User: The target is a DUF1905 domain-containing protein from Methylophilaceae, possibly a single domain of it, and the binder is a nanobody.

Target sequence: MIDINFTFIGKCWLWQGKGTWHFITLPQDKSEEIKFFSDNHFGKRRGWGSVRVSANIGGTIWETSIFPSGSLEAYILPIKAEVRKKQKIVAGDDVEVLLQISI

Starting nanobody: QVQLVESGGGLVQAGGSLRLSCAASGFTGTGIQNAWFRRAPGKEREFVAYIFEIDGSTEYTDSVKGRFTISRDHAKNTVSLQMNSLRPEDTAVYYCAKVEASWDGMQDYWGQGTRVTVSA

Predicted starting complex, target first:
Amino acid sequence: MIDINFTFIGKCWLWQGKGTWHFITLPQDKSEEIKFFSDNHFGKRRGWGSVRVSANIGGTIWETSIFPSGSLEAYILPIKAEVRKKQKIVAGDDVEVLLQISI
Amino acid sequence: QVQLVESGGGLVQAGGSLRLSCAASGFTGTGIQNAWFRRAPGKEREFVAYIFEIDGSTEYTDSVKGRFTISRDHAKNTVSLQMNSLRPEDTAVYYCAKVEASWDGMQDYWGQGTRVTVSA
């Protein structure tokens, strides 16, 4: 088991699809590291392209997945409404995020 | 209520083609990602391909690159896997999977599978 923990600051942005979602883009260098270890992992997470993470913003912790974006060449982290309400996050904000990933 | 149903499996000779389809119904959230997985006899389920709804990007496991193509039909709410140049080692049960976002977070859903048998 490999644990990856790091903190980064990312800008919250809005995606309009069938519904509306908020995302934060991970740093490219960290995305490459995560992809390298994820691609070499077998089992539950292997092959989705997405990676399960524990995310922490301002002490609010939740479990979610990060998703690869080919156009951004990075993973993106969805920020659910409950977290945005508790931490008063809106699109355009710079948000400090701690990610914990067990591979 | 929510349901993913695979179809298009069957018996095909090596070198042949099949097109799998996955129909989604009952979903009320936002689709984030669609994927295909497969499980060969006696093996663990393995990733085959995904398509990411936000930017349309795709990824494939190395053994199927150039032979398989995943695609999405938004009007029919289906995901397809075009499988060309099939090999006996592609024999497996193929599962459709979907990641959906809702007010409550992200959820993974799985279909029941469709069998593909590739004879030598």
């Amino acid at each position: 088991m490999i644990d990856i923990n790091f903190t980064f600051i990312g800008k919250c942005w809005l995606w309009q699809g069938k519904g509306t979602w908020h995302f934060i883009t991970l740093p490219q260098d960290k995305s490459e590291e995560i992809k390298f270890f994820s691609d070499n992992h077998f089992g539950k997470r292997r092959g989705w392209g997405s990676v399960r993470v524990s995310a922490n913003i301002g002490g609010t912790i939740w479990e979610t997945s990060i998703f690869p974006s080919g156009s951004l060449e990075a993973y993106i982290l969805p920020i659910k409404a409950e977290v945005r309400k508790k931490q008063k996050i809106v699109a355009g904000d710079d948000v400090e995020v701690l990610l914990q990933i067990s591979i | 209520q929510v349901q993913l149903v695979e179809s298009g499996g069957g018996l095909v000779q090596a070198g042949g083609s099949l097109r799998l389809s996955c129909a989604a119904s009952g979903f009320t959230g936002t689709g984030i990602q669609n994927a295909w997985f497969r499980r060969a006899p006696g093996k663990e389920r393995e990733f085959v391909a995904y398509i990411f709804e936000i930017d349309g990007s795709t990824e494939y496991t190395d053994s199927v690159k150039g032979r398989f193509t995943i695609s999405r039909d938004h009007a029919k709410n289906t995901v397809s896997l075009q499988m060309n140049s099939l090999r006996p080692e592609d024999t497996a049960v193929y599962y459709c999977a979907k990641v959906e976002a809702s007010w409550d977070g992200m959820q993974d859903y799985w279909g029941q599978g469709t069998r593909v048998t590739v004879s030598a």

What is the site like?

Expert: The target's strands supply W13, F23, F67, I76 and P78, its loops add W15, W21, R45 and W48, and G70 and S71 are helical. Nothing here is measured: structures and outcomes alike are computed predictions. Numbering is sequential along each chain, with no antibody scheme.

User: What does A101L/W103D do to the starting nanobody?

Expert: It ranks better and becomes the running best. The start has no reliably placed complex, but with these CDR3 substitutions L101 rests against target W21, F23 and P78, while D103 only grazes target K80 and A81. Leucine plausibly fills a hydrophobic patch that alanine cannot, though the trial isolates neither change.

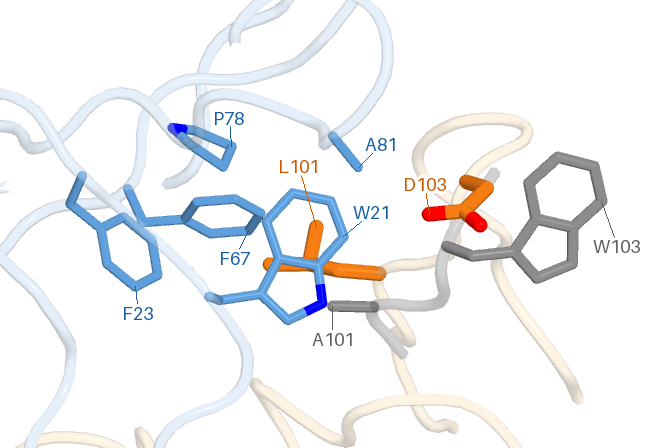
A101L/W103D, with old side chains in gray, new ones in orange, and target W21, F23, F67, P78 and A81 in blue. Only one of the repeated predictions is pictured each time, with dashes for its possible hydrogen bonds; some don't hold up in repeat predictions, and the text doesn't count them.

User: And adding I32Y, in CDR1?

Expert: Computed binding goes down. Isoleucine contacts target F23 and F67, whereas tyrosine trades F23 for I76. Binder F52 also leaves target F67 and I76, and binder D55 loses its hydrogen bond to the target G70 backbone, suggesting that the larger ring displaces CDR2.

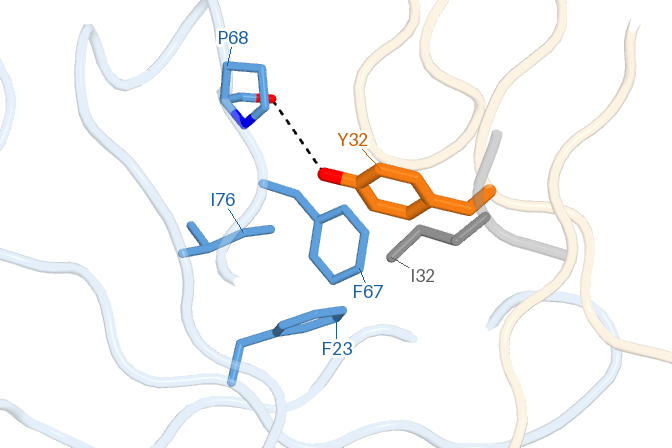
I32Y beside target F23, F67, P68 and I76.

User: How does A35V fare?

Expert: It ranks about the same and is not kept. This CDR1 alanine touches target W48, while valine finds no consistent partner. New contacts may compensate: binder Y50 meets target G49, and binder E59 forms a salt bridge with target K35.

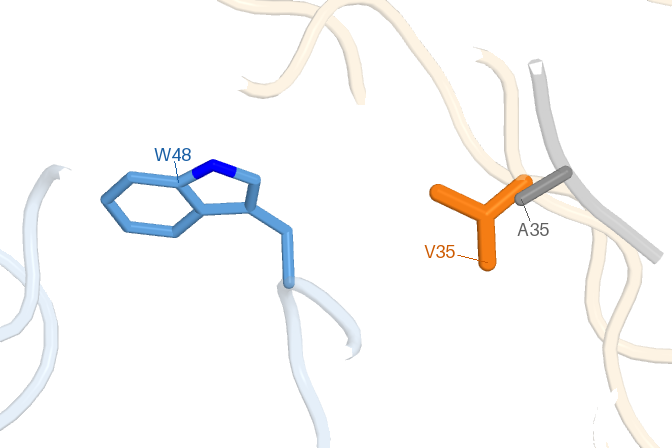
A35V with target W48.

User: What about S57Q/D103W?

Expert: The pair scores below the running best. In CDR2, glutamine makes fuller contact with target G70 than serine does. Tryptophan at 103 skims target W21 instead of K80 and A81, and binder F47 loses target R45. A largely unburied tryptophan could be costly, but either substitution may be responsible.

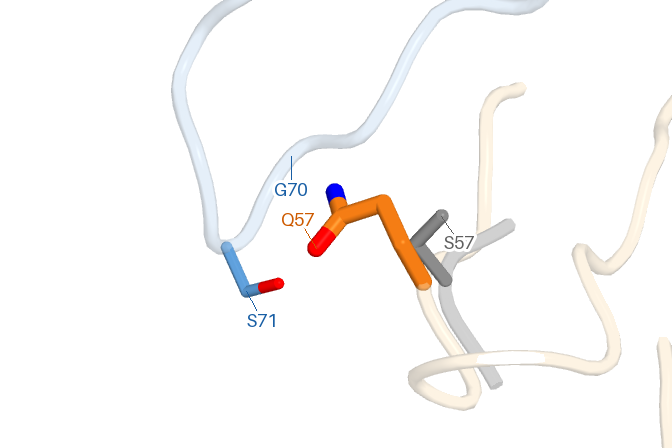
S57Q near target G70 and S71.

User: What happens with F52R, in CDR2?

Expert: Predicted affinity is lower. Phenylalanine lies against target F67, S69 and I76; arginine instead contacts target P68 and hydrogen bonds to its backbone. Binder I32 also shifts from target F23 to W15. Despite gains in CDR3, a charged group seems a poor match for this mostly nonpolar spot.

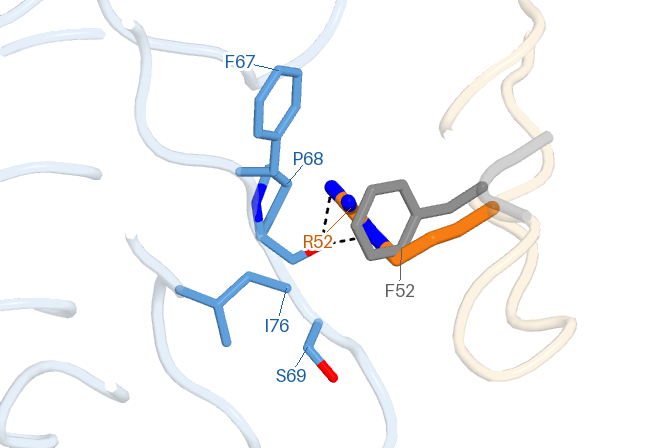
F52R with target F67, P68, S69 and I76.

User: And I32E/E53R?

Expert: It ranks far worse. In the running best, I32 touches target F23 and F67, and E53 in CDR2 touches target W15; the variant cannot be placed with confidence. Burying glutamate among aromatic rings is a likely penalty, but the charge reversal at 53 may contribute.

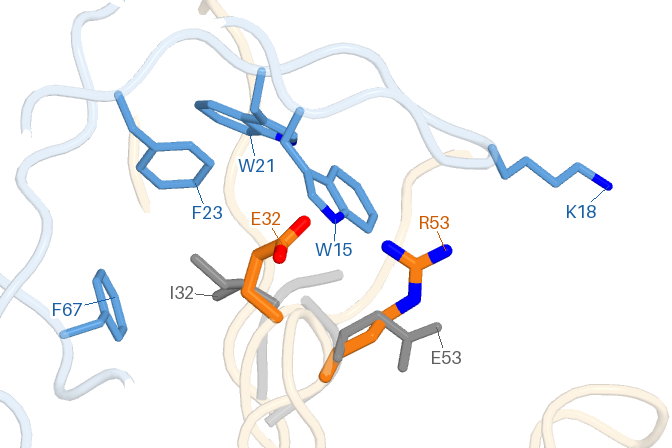
I32E/E53R with target W15, K18, W21, F23 and F67.

User: What comes of A97Y/D103G, both in CDR3?

Expert: This is predicted to be damaging. Tyrosine contacts target W48, as alanine does, and glycine merely brushes target W21. Binder A35 loses target W48, while binder Q33 and F47 lose target F67 and R45 respectively. Crowding by tyrosine or a more flexible loop could each explain it.

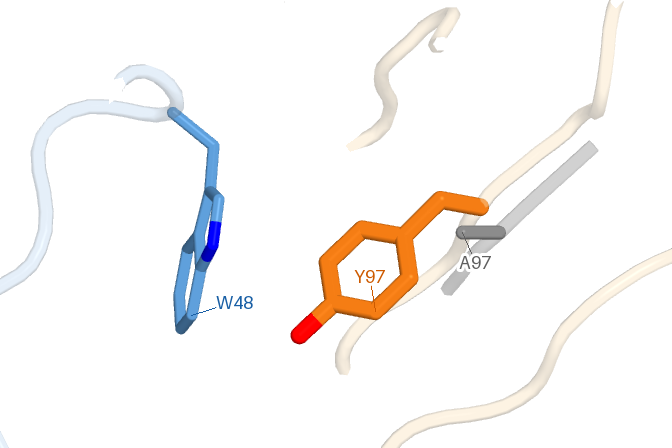
A97Y beside target W48.

User: How about E53D/L101Q?

Expert: Computed binding goes down. The shorter aspartate scarcely reaches target W15, and glutamine keeps target W21 but gives up leucine's contacts with F23 and P78. Binder T30 also loses target W15 and its hydrogen bond to target W21. Poorer coverage of the aromatic surface is a reasonable explanation, without singling out either substitution.

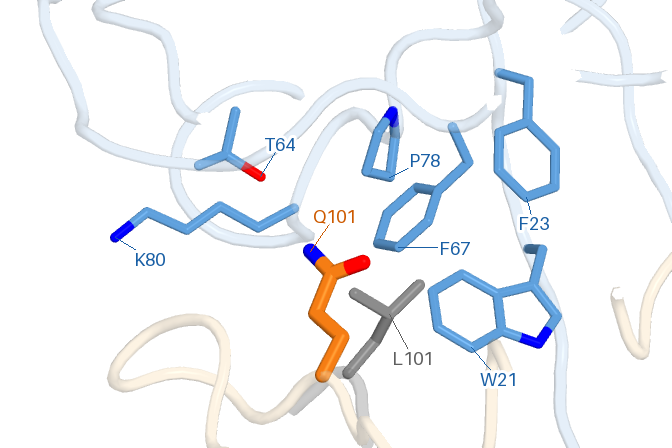
L101Q among target W21, F23, F67 and P78.

User: What does T30R/I54F do?

Expert: The ranking is essentially unchanged, so the running best stands. In CDR1, T30 contacts target W15 and W21, hydrogen bonding to the latter; arginine touches both, adds K18, and bonds to the target backbone at W15, Q16, K18 and G19. In CDR2, F54 keeps target W15 and exchanges F23 for W13 and L72. The contacts do not explain why these additions bring no advantage.

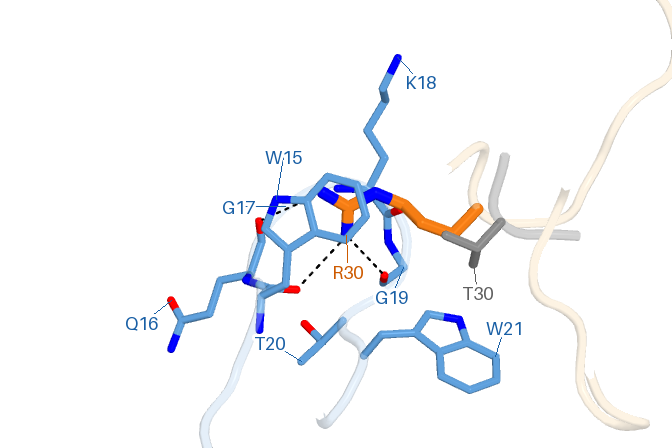
T30R alongside the target stretch from W15 to W21.

User: And M106P, in CDR3?

Expert: It ranks far better and joins A101L/W103D in the running best. Methionine contacts target S65 and F67, while proline sits against T64 and F67. Binder D108 gains a salt bridge with target R45 as binder F47 loses that residue. Proline restricts the backbone, so it may hold CDR3 in a shape that suits the site.

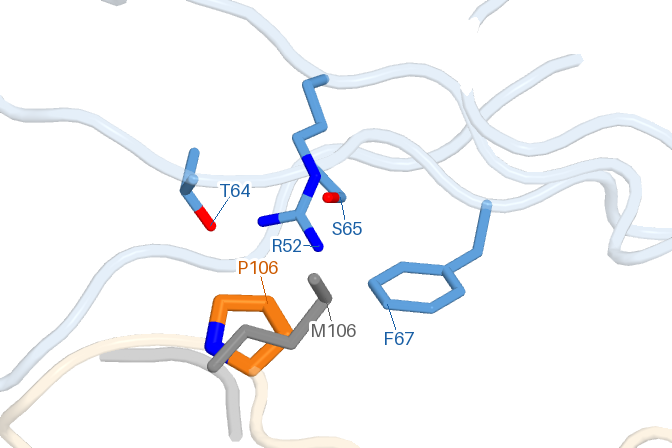
M106P with target R52, T64, S65 and F67.

User: From there, what does L101V do?

Expert: Predicted affinity is much lower. Leucine now spans target W21, F23, F67 and P78, but valine reaches only W21, and binder P106 loses target T64. Valine is also hydrophobic, yet appears too short to fill this pocket.

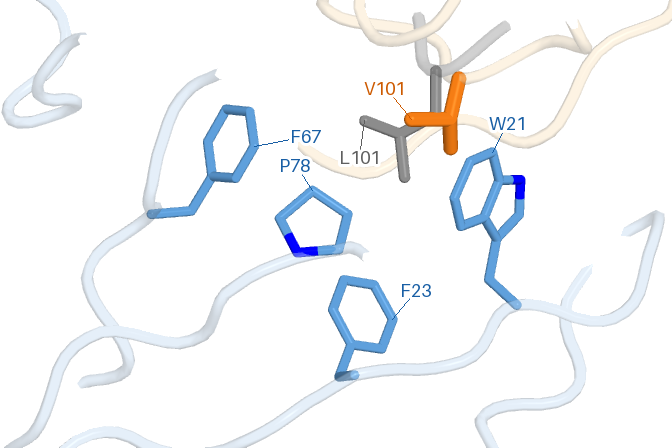
L101V with target W21, F23, F67 and P78.

User: And L101Y?

Expert: That scores far below the running best too. Tyrosine keeps target W21 and P78 and hydrogen bonds to the target I79 backbone, but misses F23 and F67. Binder T30 and E53 also come away from target W15. Together with valine, this suggests that the pocket selects for leucine's size and shape.

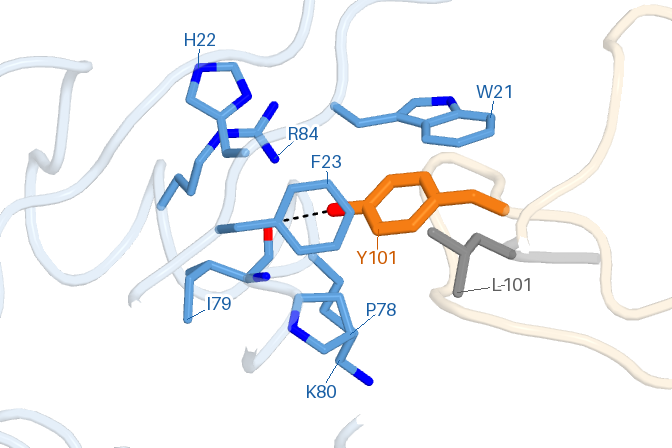
L101Y near target W21, F23, P78 and I79.

User: What about D55S, in CDR2?

Expert: Computed binding goes down sharply. Aspartate hydrogen bonds to target S69 and S71 and to the backbone of G70 and S71, whereas serine only skirts S69 and G70. Binder F52 also loses target S69 and I76. The carboxylate probably anchors CDR2 through a network that a short hydroxyl side chain cannot reproduce.

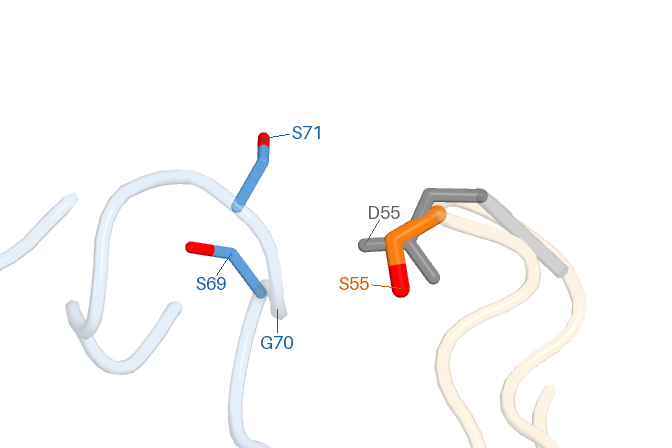
D55S beside target S69, G70 and S71.

User: How does Q33P/I54L compare?

Expert: It is predicted to be severely damaging. Beforehand, Q33 in CDR1 contacts target W48 and F67 and hydrogen bonds to the W48 backbone, while I54 touches target W13, W15 and F23. Afterwards, no dependable arrangement emerges. Proline could remove that bond and distort the binder's backbone, but leucine's share is unknown.

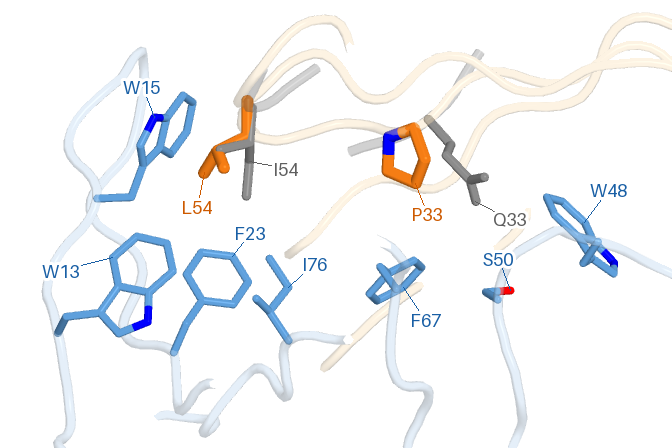
Q33P/I54L with target W13, W15, F23, W48 and F67.

User: And G31Y/S102G?

Expert: This pair ranks worse. G31 in CDR1 lightly touches target W15, and tyrosine does no more with W21. In CDR3, glycine drops serine's faint contact with target W21. The cost may be indirect, since binder T30 loses target W15 and binder I54 shifts from target W13 to W21.

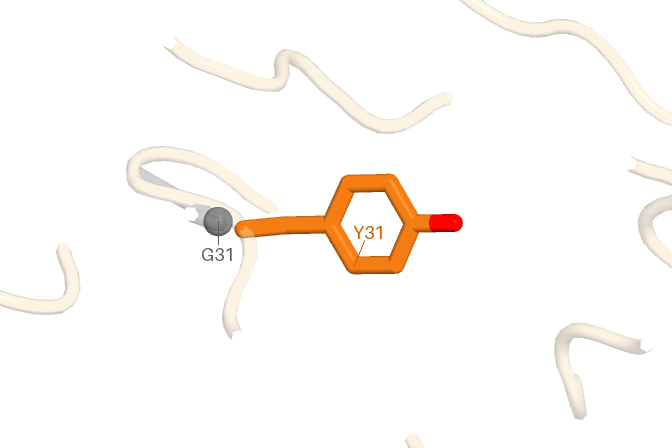
G31Y, with no target residue near enough to draw.

User: What is the effect of D103N?

Expert: It is predicted to be tolerated, with no real change in rank, and D103 stays. Both residues make only glancing contact with target K80, so the negative charge appears dispensable.

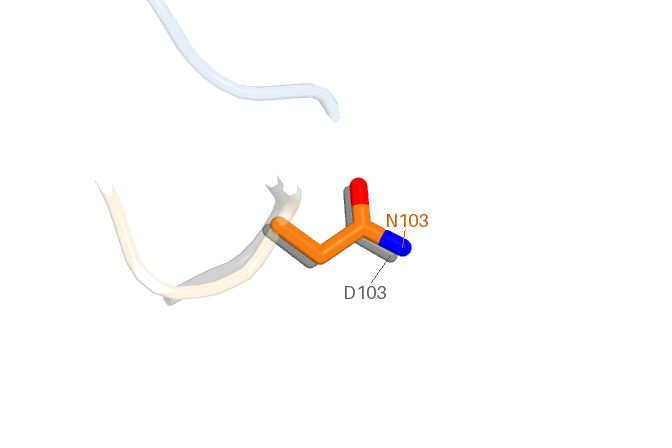
D103N, with no target residue within drawing range.

User: What about F52M?

Expert: Predicted affinity is higher, and the substitution enters the running best. Methionine keeps target F67 and P68 but gives up S69 and I76. Meanwhile binder Y50 gains target P68, binder I54 gains target I76, and binder R72 no longer sits close to the like-charged target K18. A flexible side chain may let its neighbors settle while remaining nonpolar, unlike arginine.

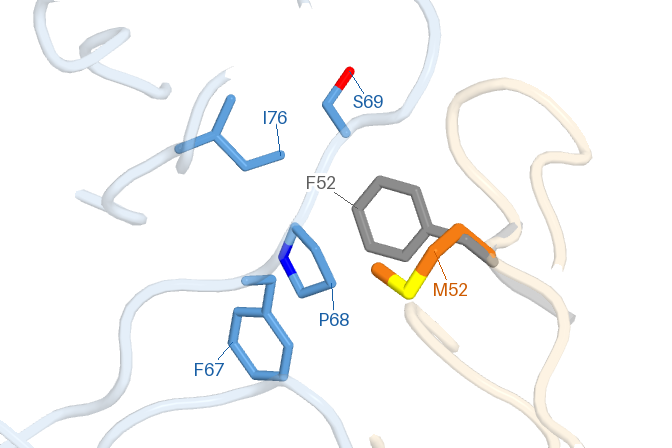
F52M with target F67, P68, S69 and I76.

User: And I54W?

Expert: It scores about level with the running best, which retains I54. Isoleucine contacts target W13, W15, F23 and I76; tryptophan keeps W13 and W15 and swaps the others for L72, apparently an even trade.

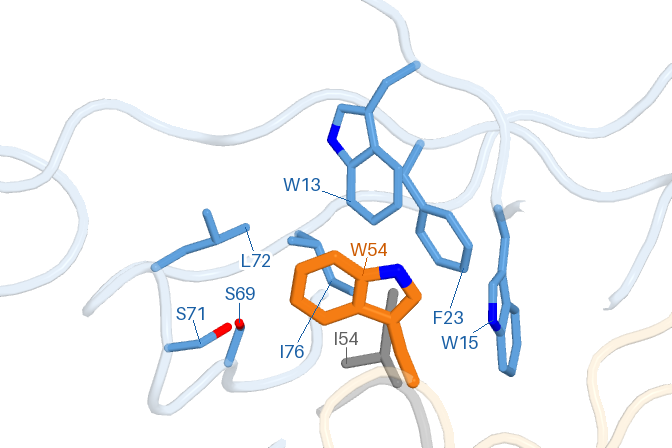
I54W among target W13, W15, F23, L72 and I76.

User: Which design ranks best overall?

Expert: The one carrying F52M/A101L/W103D/M106P, which ranks far better than the start and has a confidently predicted interface.

Its sequence: QVQLVESGGGLVQAGGSLRLSCAASGFTGTGIQNAWFRRAPGKEREFVAYIMEIDGSTEYTDSVKGRFTISRDHAKNTVSLQMNSLRPEDTAVYYCAKVELSDDGPQDYWGQGTRVTVSA

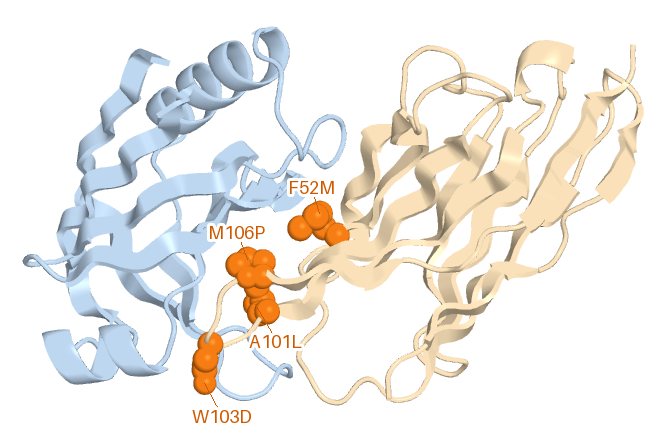
The whole final complex, with the target pale blue, the binder pale orange and side chains that differ from the start as orange spheres.

User: So what does this target want from a binder?

Expert: The predictions favor well-fitted nonpolar side chains on its aromatic surface, with polar anchors alongside. Single substitutions give the clearest evidence: leucine at binder 101 for target W21, F23, F67 and P78; proline at 106 against target T64 and F67; aspartate at 55 to bond with target S69 through S71; methionine at 52 on target F67 and P68; and isoleucine at 32 on target F23 and F67.

In the final model, binder Q33, A35, F37, Y50, A97, V99 and W110 also surround target W48, and binder D108 pairs with target R45, though the individual worth of these contacts is mostly untested. There is more latitude at binder 54, which accepts tryptophan, and at 103, which accepts asparagine and in the final model bonds to target K80 through backbone.

The predictions disfavor valine or tyrosine at binder 101, serine at 55, arginine at 52 and tyrosine at 32. I32E/E53R and Q33P/I54L are also best avoided, though only tested as pairs. Extra bulk or added hydrogen bonds do not reliably raise computed binding, and fit appears to matter more.